The target is a HEAT repeat domain-containing protein from Nitrospirota.

Target sequence: MKRFQDMETFTDEDVEAAIVRNEPDELHLVPLIVALASSDRSFAETVCIRLVSHLDGKVRGNAVTSLGHLARRFRILDSALVRPVIERALLDPDEYVRASAKSAADEIHQFLHWDIAGHIYG

Starting nanobody (numbered sequentially, not by an antibody scheme): QVQLQESGGGLVQAGGSLRLSCAASGSITDDAIMGWYRQAPGKQREFVAISIEGRNYYAGSVKGRFTISRDNAKNTVYLQMNSLEPEDTAVYYCNVLQGMPEYWGQGTQVTVSA

The two are predicted to dock like this:
């Protein structure tokens, strides 16, 4: 098992290196940290979108959850990129990813006022 | 329901230190994400430090000077701020994220005089 504790900050290069290493035990944290810590919505959104199709369900699910965090923090997302991602994640074979998608859809509805196809609000 | 109360802010000379505390009322799970953000006059709120899954991450501008720590038994997160400079002047906010809604404190003012 790989511990990721050598870094206390992330640069764009550190994020890219983590994606290249592709170790789910560290990589699943990357979208969460970027979505919660970055001041650059576009960068953070791009990182999450890159990871929503990852083979590992925890990486994929955390990326989907993190899109909800970005909706809450920034009150804007790229609808053309994000909407289809959430819609697909609601139908994901992995239960964790489906739960993540429901959470993200709720936050996106609350803060961006989008209705995501296939999700029941309230 | 979680409520957050920050304390420890104040006026300090450049080079000085302050320790901020954020006590949470209510139940905080061990996997909750806790952190500190700040907002200087005329600027957007910015990330300072976060504690997630036993790891601590910092904004580049505060690394090496600030230390986040967490006492789960007391439901409290701390920010030790050393080598303070006037550019650190801001209202500091505590934040807790566990599942649905995130929680914010009301903020504590930190003012660093030259």
């Amino acid at each position: 098992m790989k511990r990721f504790q050598d870094m206390e900050t992330f640069t764009d290069e550190d994020v890219e290196a983590a994606i290249v290493r592709n170790e789910p035990d560290e990589l699943h944290l990357v979208p969460l940290i970027v979505a919660l810590a970055s001041s650059d919505r576009s960068f953070a959104e791009t990182v999450c979108i890159r990871l929503v199709s990852h083979l590992d369900g925890k990486v994929r699910g955390n990326a989907v959850t993190s899109l909800g965090h970005l909706a809450r923090r920034f009150r804007i997302l790229d609808s053309a990129l994000v909407r289809p991602v959430i819609e697909r994640a609601l139908l994901d074979p992995d239960e964790y990813v489906r739960a993540s998608a429901k959470s993200a859809a709720d936050e996106i509805h609350q803060f961006l006022h989008w209705d995501i196809a296939g999700h029941i609000y309230g | 329901q979680v409520q957050l109360q920050e304390s420890g802010g104040g006026l300090v000379q450049a080079g000085g230190s302050l320790r901020l505390s954020c006590a949470a009322s209510g139940s905080i799970t061990d996997d909750a994400i806790m952190g500190w953000y700040r907002q200087a006059p005329g600027k957007q709120r910015e990330f300072v430090a976060i504690s997630i899954e036993g790891r601590n991450y910092y904004a580049g501008s505060v690394k090496g000077r600030f230390t986040i720590s967490r006492d789960n038994a007391k439901n409290t997160v701390y920010l030790q701020m050393n080598s303070l400079e006037p550019e650190d002047t801001a209202v500091y906010y505590c934040n807790v994220l566990q599942g649905m809604p995130e929680y914010w404190g009301q903020g504590t003012q930190v003012t660093v005089s030259a």

All structures and binding outcomes here are computed predictions, not measurements.

## Candidate 1: I33→W and E53→W

The nanobody's I33 (CDR1) rests against target L36, and its E53 (CDR2) against target L29. With tryptophan at both positions, the candidate underperforms the starting design in silico by a wide margin. No reliable binding pose emerges. The large rings may not fit against these leucines, but either mutation could be responsible, and both are dropped.

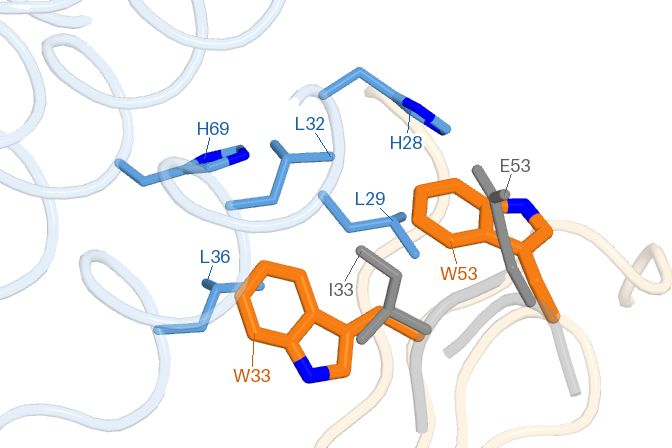
I33→W and E53→W laid onto the earlier pose near target L29 and L36, with old side chains gray, new ones orange and target residues blue. The close-ups each come from a single predicted structure, whose polar contacts are dashed; a bond that most other predictions lack is treated as absent in the text.

## Candidate 2: R55→Y

R55 in CDR2 lies against target Q5 and L29. The tyrosine version outperforms the start in silico and becomes the working design. Y55 keeps both contacts, while the nanobody's Y57 gains one with target F4. An uncharged ring plausibly suits this partly hydrophobic spot better than a flexible, charged arginine.

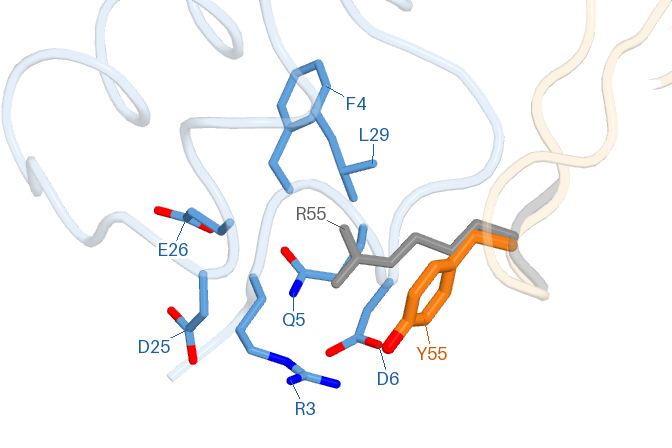
R55→Y beside target F4, Q5, D6 and L29.

## Candidate 3: I50→F

In the working design, I50 of CDR2 only grazes target I33. Phenylalanine here underperforms badly in silico and is discarded. F50 actually reaches more of the target, touching I33, L36 and A37, so the contacts do not explain the loss. The ring may crowd the interface.

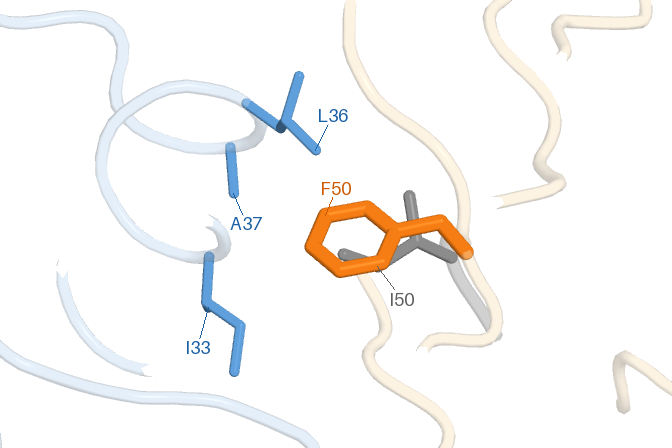
I50→F facing target I33, L36 and A37.

## Candidate 4: Y58→F and L97→I

Y58 in CDR2 leans on target E8 and shares a backbone-to-backbone hydrogen bond with it. L97 in CDR3 touches target L36 and H69. In silico the pair roughly matches the working design, which stays. Both new residues preserve those contacts, as one might expect: the changes are conservative, and a backbone bond needs no tyrosine hydroxyl.

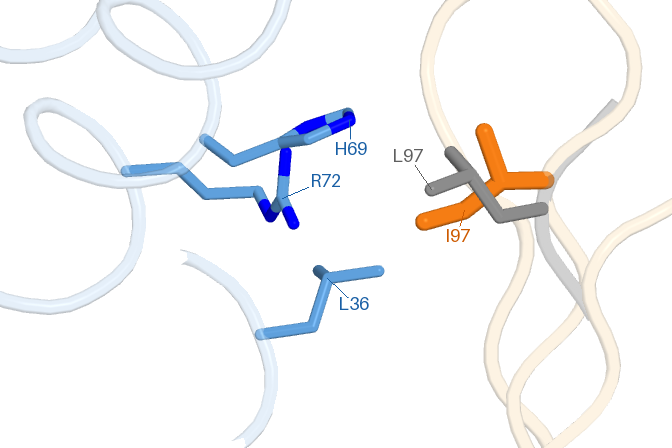
L97→I near target L36, H69 and R72.

## Candidate 5: I52→N

I52 in CDR2 nestles among target L29, L32 and I33. The asparagine candidate underperforms heavily in silico and is set aside. N52 still touches L29 and hydrogen-bonds to target H28, but the pose shifts and the nanobody's framework Y37 loses its hydrogen bond to the target's L36 backbone. One polar contact apparently cannot replace the hydrophobic fit.

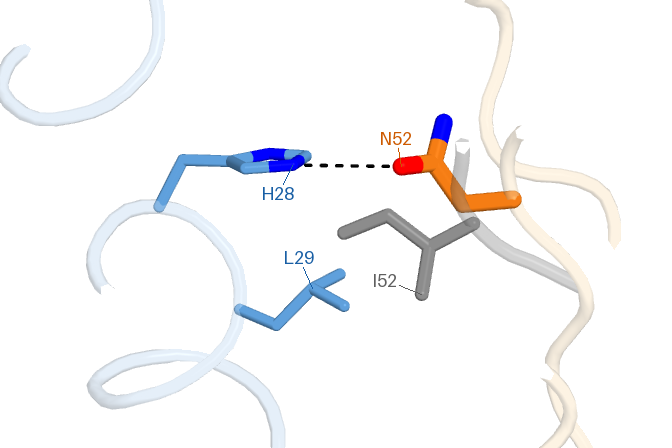
I52→N near target H28 and L29, with the old binder laid onto the new pose.

## Candidate 6: I50→R

Arginine now replaces I50 and its light contact with target I33. The result underperforms the working design severely in silico, with no dependable pose, and is not kept. Burying a charge against hydrophobic residues is probably costly. Together with the phenylalanine result, this suggests limited room at position 50.

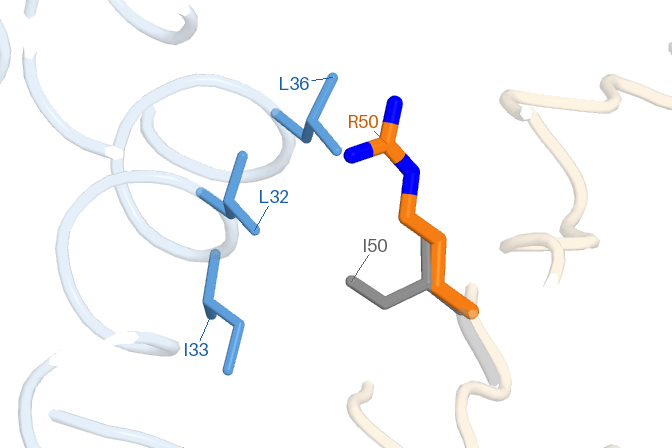
I50→R laid onto the earlier pose near target L32, I33 and L36.

## Candidate 7: I33→K and Y58→S

The nanobody's I33 covers target L36, while Y58 sits against target E8. This combination underperforms in silico, so the working design stands. K33 touches target L32 instead of L36, and S58 keeps the backbone bond but no longer packs against E8. Either the added charge or the missing ring could account for the decline.

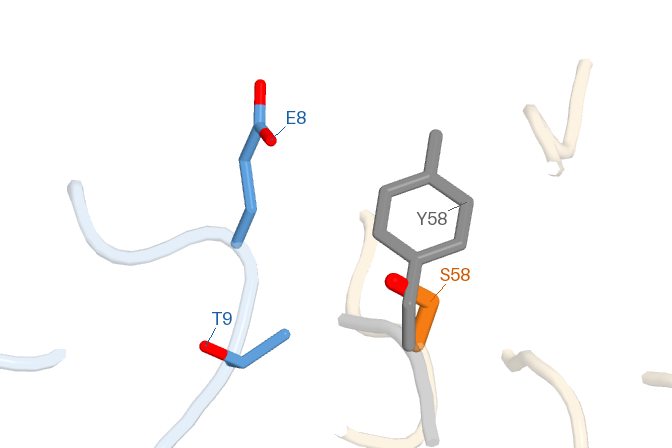
Y58→S beside target E8 and T9.

## Candidate 8: I52→K and E102→D

I52 contacts target L29, L32 and I33, and E102 in CDR3 forms a salt bridge with target R72. In silico, the double mutant underperforms by a large margin and is dropped. K52 merely brushes the two leucines. D102 retains the salt bridge but sits near the like-charged target E107. Both could hurt, though candidate 5 makes the loss of I52 a natural suspect.

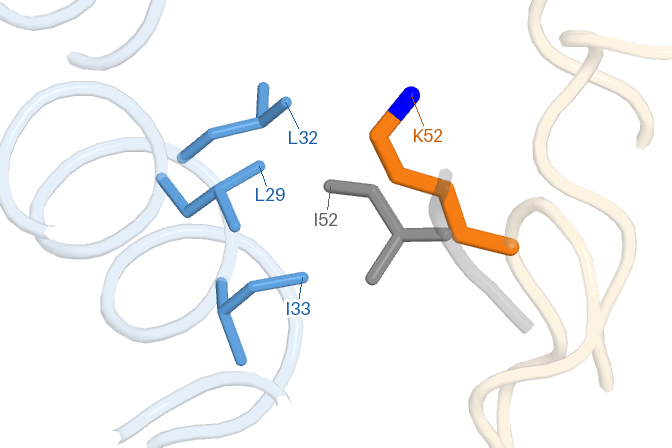
I52→K near target L29, L32 and I33.

## Candidate 9: Y57→L

Y57 in CDR2 touches target F4, Q5, M7, E8 and I33, and hydrogen-bonds to the backbones of F4 and Q5. Leucine sharply underperforms it in silico, so tyrosine stays. L57 reaches only target E8, T9 and I33 and makes neither bond. The smaller side chain seems unable to span the target's N-terminal segment.

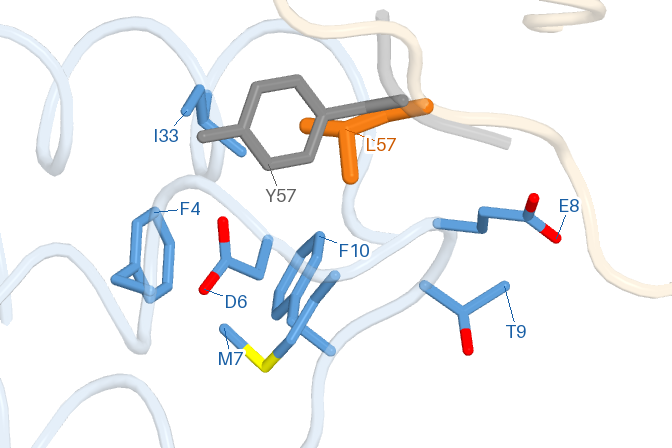
Y57→L among target F4, M7, E8, T9 and I33.

## Candidate 10: Y55→H and Y57→F

Y55 rests on target Q5 and L29, while Y57 holds the N-terminal segment with its ring and hydrogen bonds. Together the mutations outperform the working design in silico, and both are carried forward. H55 hydrogen-bonds to target D6 and the Q5 backbone. F57 gives up tyrosine's bonds but packs broadly, now including target T9 and F10. Histidine may be taking over the polar role while phenylalanine supplies the ring, though their contributions cannot be separated.

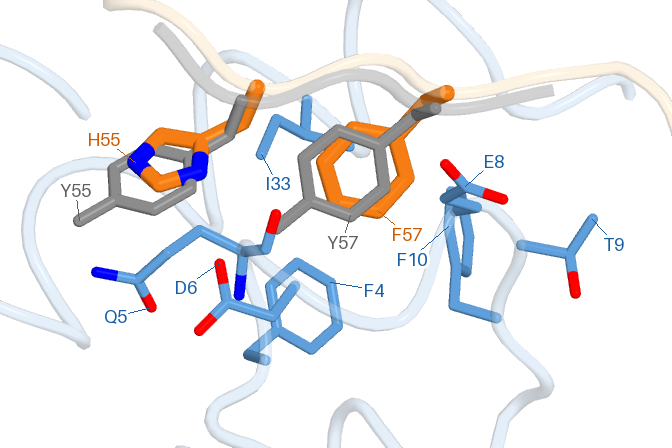
Y55→H and Y57→F against target F4, Q5, D6, E8, T9 and F10.

## Candidate 11: M100→N

M100 in CDR3 lies against target D106 and E107. Asparagine performs about the same in silico and is not adopted. N100 only skims target S103, D106 and E107, which suggests that methionine's packing here adds little to predicted binding.

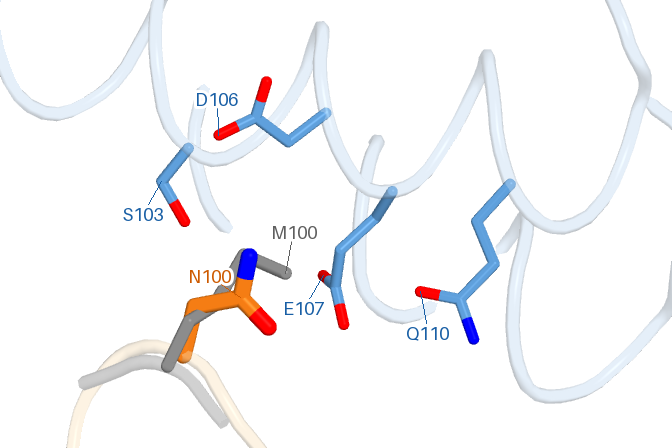
M100→N near target S103, D106 and E107.

## Candidate 12: Q98→E and E102→R

Q98 in CDR3 has no consistent target contact, whereas E102 is salt-bridged to target R72. The candidate outperforms the working design in silico and replaces it. E98 still has no stable partner, and R102 only lightly touches target R72, E107, Q110 and F111. Elsewhere, the nanobody's Y37 gains target R73 and its I50 settles onto target I33 and L36, while L97 and M100 lose contacts. The gain may come from this reseating, but neither mutation can be credited alone.

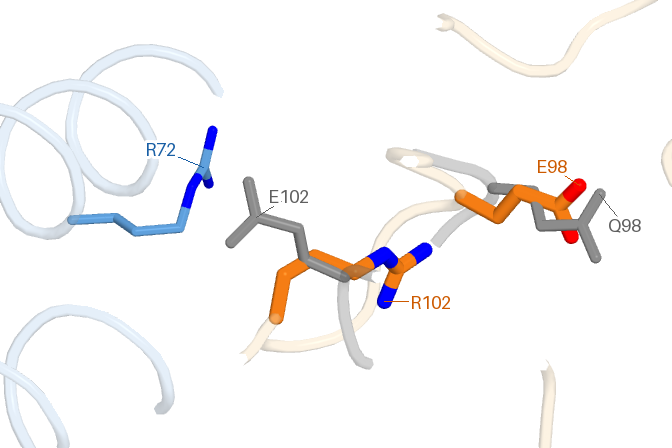
Q98→E and E102→R, with target R72.

## Candidate 13: G99→S and R102→E

G99 in CDR3 makes no lasting target contact, and R102 sits loosely near target R72 and E107. Mutating both underperforms in silico, and neither change is kept. S99 finds no partner. E102 restores the R72 salt bridge, but the nanobody's Y37 lets go of target R73, and its I50 of target L36. Reversing that seating may be the cost, or the loop may need glycine's flexibility.

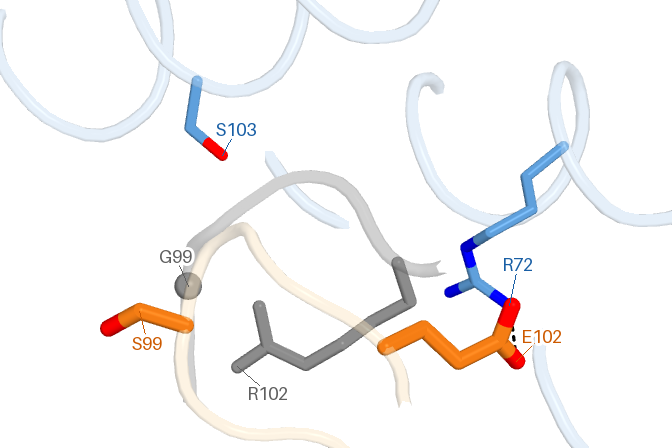
G99→S and R102→E near target R72 and S103.

## Candidate 14: L97→N and R102→E

L97 packs against target L36, while R102 has only glancing contacts around target R72. In silico this pair underperforms the working design, which is retained. N97 leaves L36 and just grazes target H69 and R72. The salt bridge returns, and the same Y37 and I50 contacts vanish. That repetition hints that arginine at 102 supports the seating, although losing the leucine could also explain the decline.

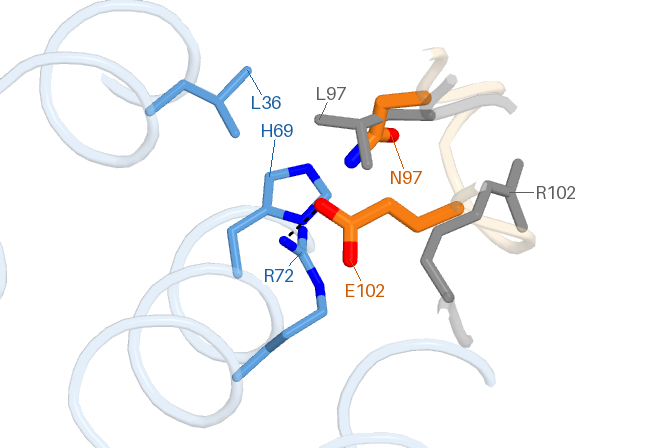
L97→N and R102→E near target L36, H69 and R72.

## Candidate 15: P101→V

P101 in CDR3 makes only faint contact with target E107 and Q110. Valine underperforms greatly in silico and is discarded. V101 has no persistent contact, and the nanobody's L97 comes off target L36 while Y37 loses target R73. Proline's restricted backbone probably shapes the loop, positioning other residues.

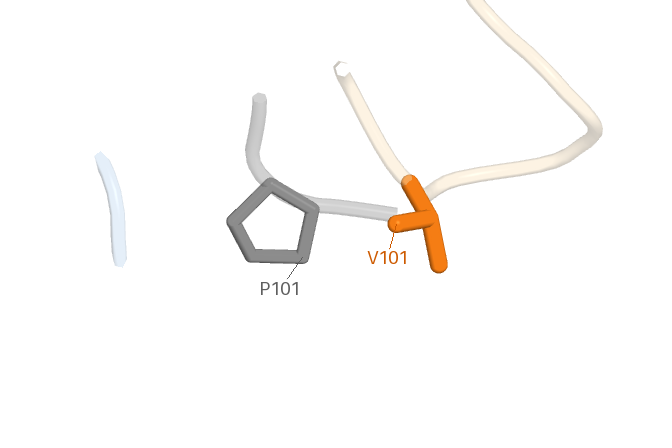
P101→V, with the old binder laid onto the new pose.

## Candidate 16: F57→I and P101→M

F57 spreads across target F4, Q5, M7 through F10, and I33, while P101 skims target E107 and Q110. This candidate underperforms the working design in silico by a long way and is dropped. The pose shifts, I57 keeps only target I33, and M101 has no steady partner. Both mutations echo earlier losses, so either or both may contribute.

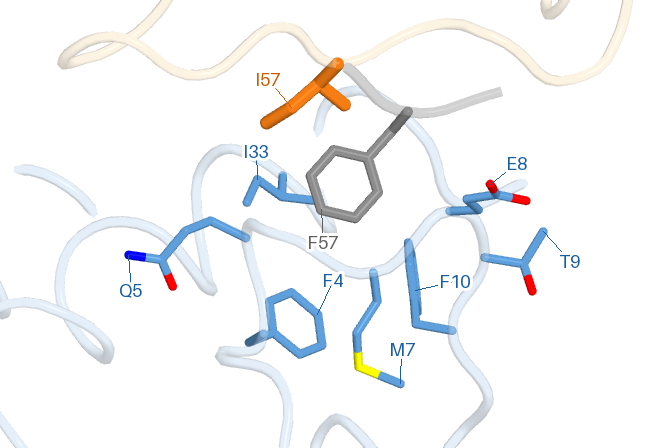
F57→I near target F4, Q5, M7, E8, T9, F10 and I33.

## What the predictions favor

The best design is candidate 12, which far outperforms the start in silico and carries R55→H, Y57→F, Q98→E and E102→R.

Final sequence: QVQLQESGGGLVQAGGSLRLSCAASGSITDDAIMGWYRQAPGKQREFVAISIEGHNFYAGSVKGRFTISRDNAKNTVYLQMNSLEPEDTAVYYCNVLEGMPRYWGQGTQVTVSA

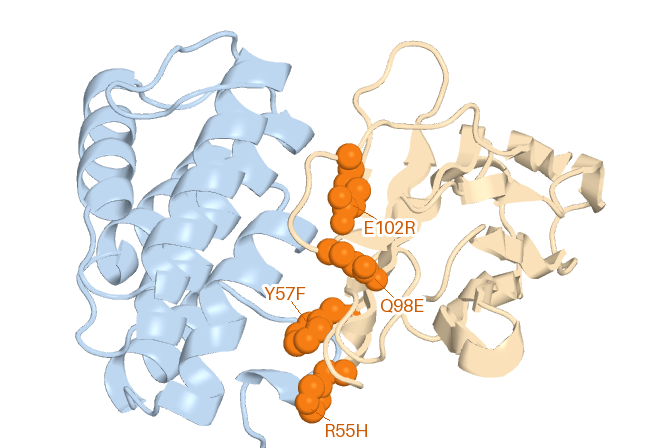
The final complex, with the target pale blue, the binder pale orange and side chains that differ from the start as orange spheres.

The predictions favor covering the target's hydrophobic L29, L32, I33 and L36 with medium-sized aliphatic side chains, here the nanobody's I33, I50, I52 and L97. Framework Y37 and F47 flank them, engaging the target's L36 backbone and A37. Large rings or charges at 50, and polar or charged residues at 52, are best avoided.

Against the target's N-terminal segment, the models prefer an aromatic ring at 57, ideally phenylalanine paired with histidine at 55 to hydrogen-bond with target Q5 and D6. Position 58 contributes a backbone bond to target E8 and appears to accept tyrosine or phenylalanine.

In CDR3, the predictions favor keeping P101 and pairing E98 with R102, while position 100 tolerates asparagine. The salt bridge to target R72 appears dispensable, and is not worth pursuing at the expense of the hydrophobic core.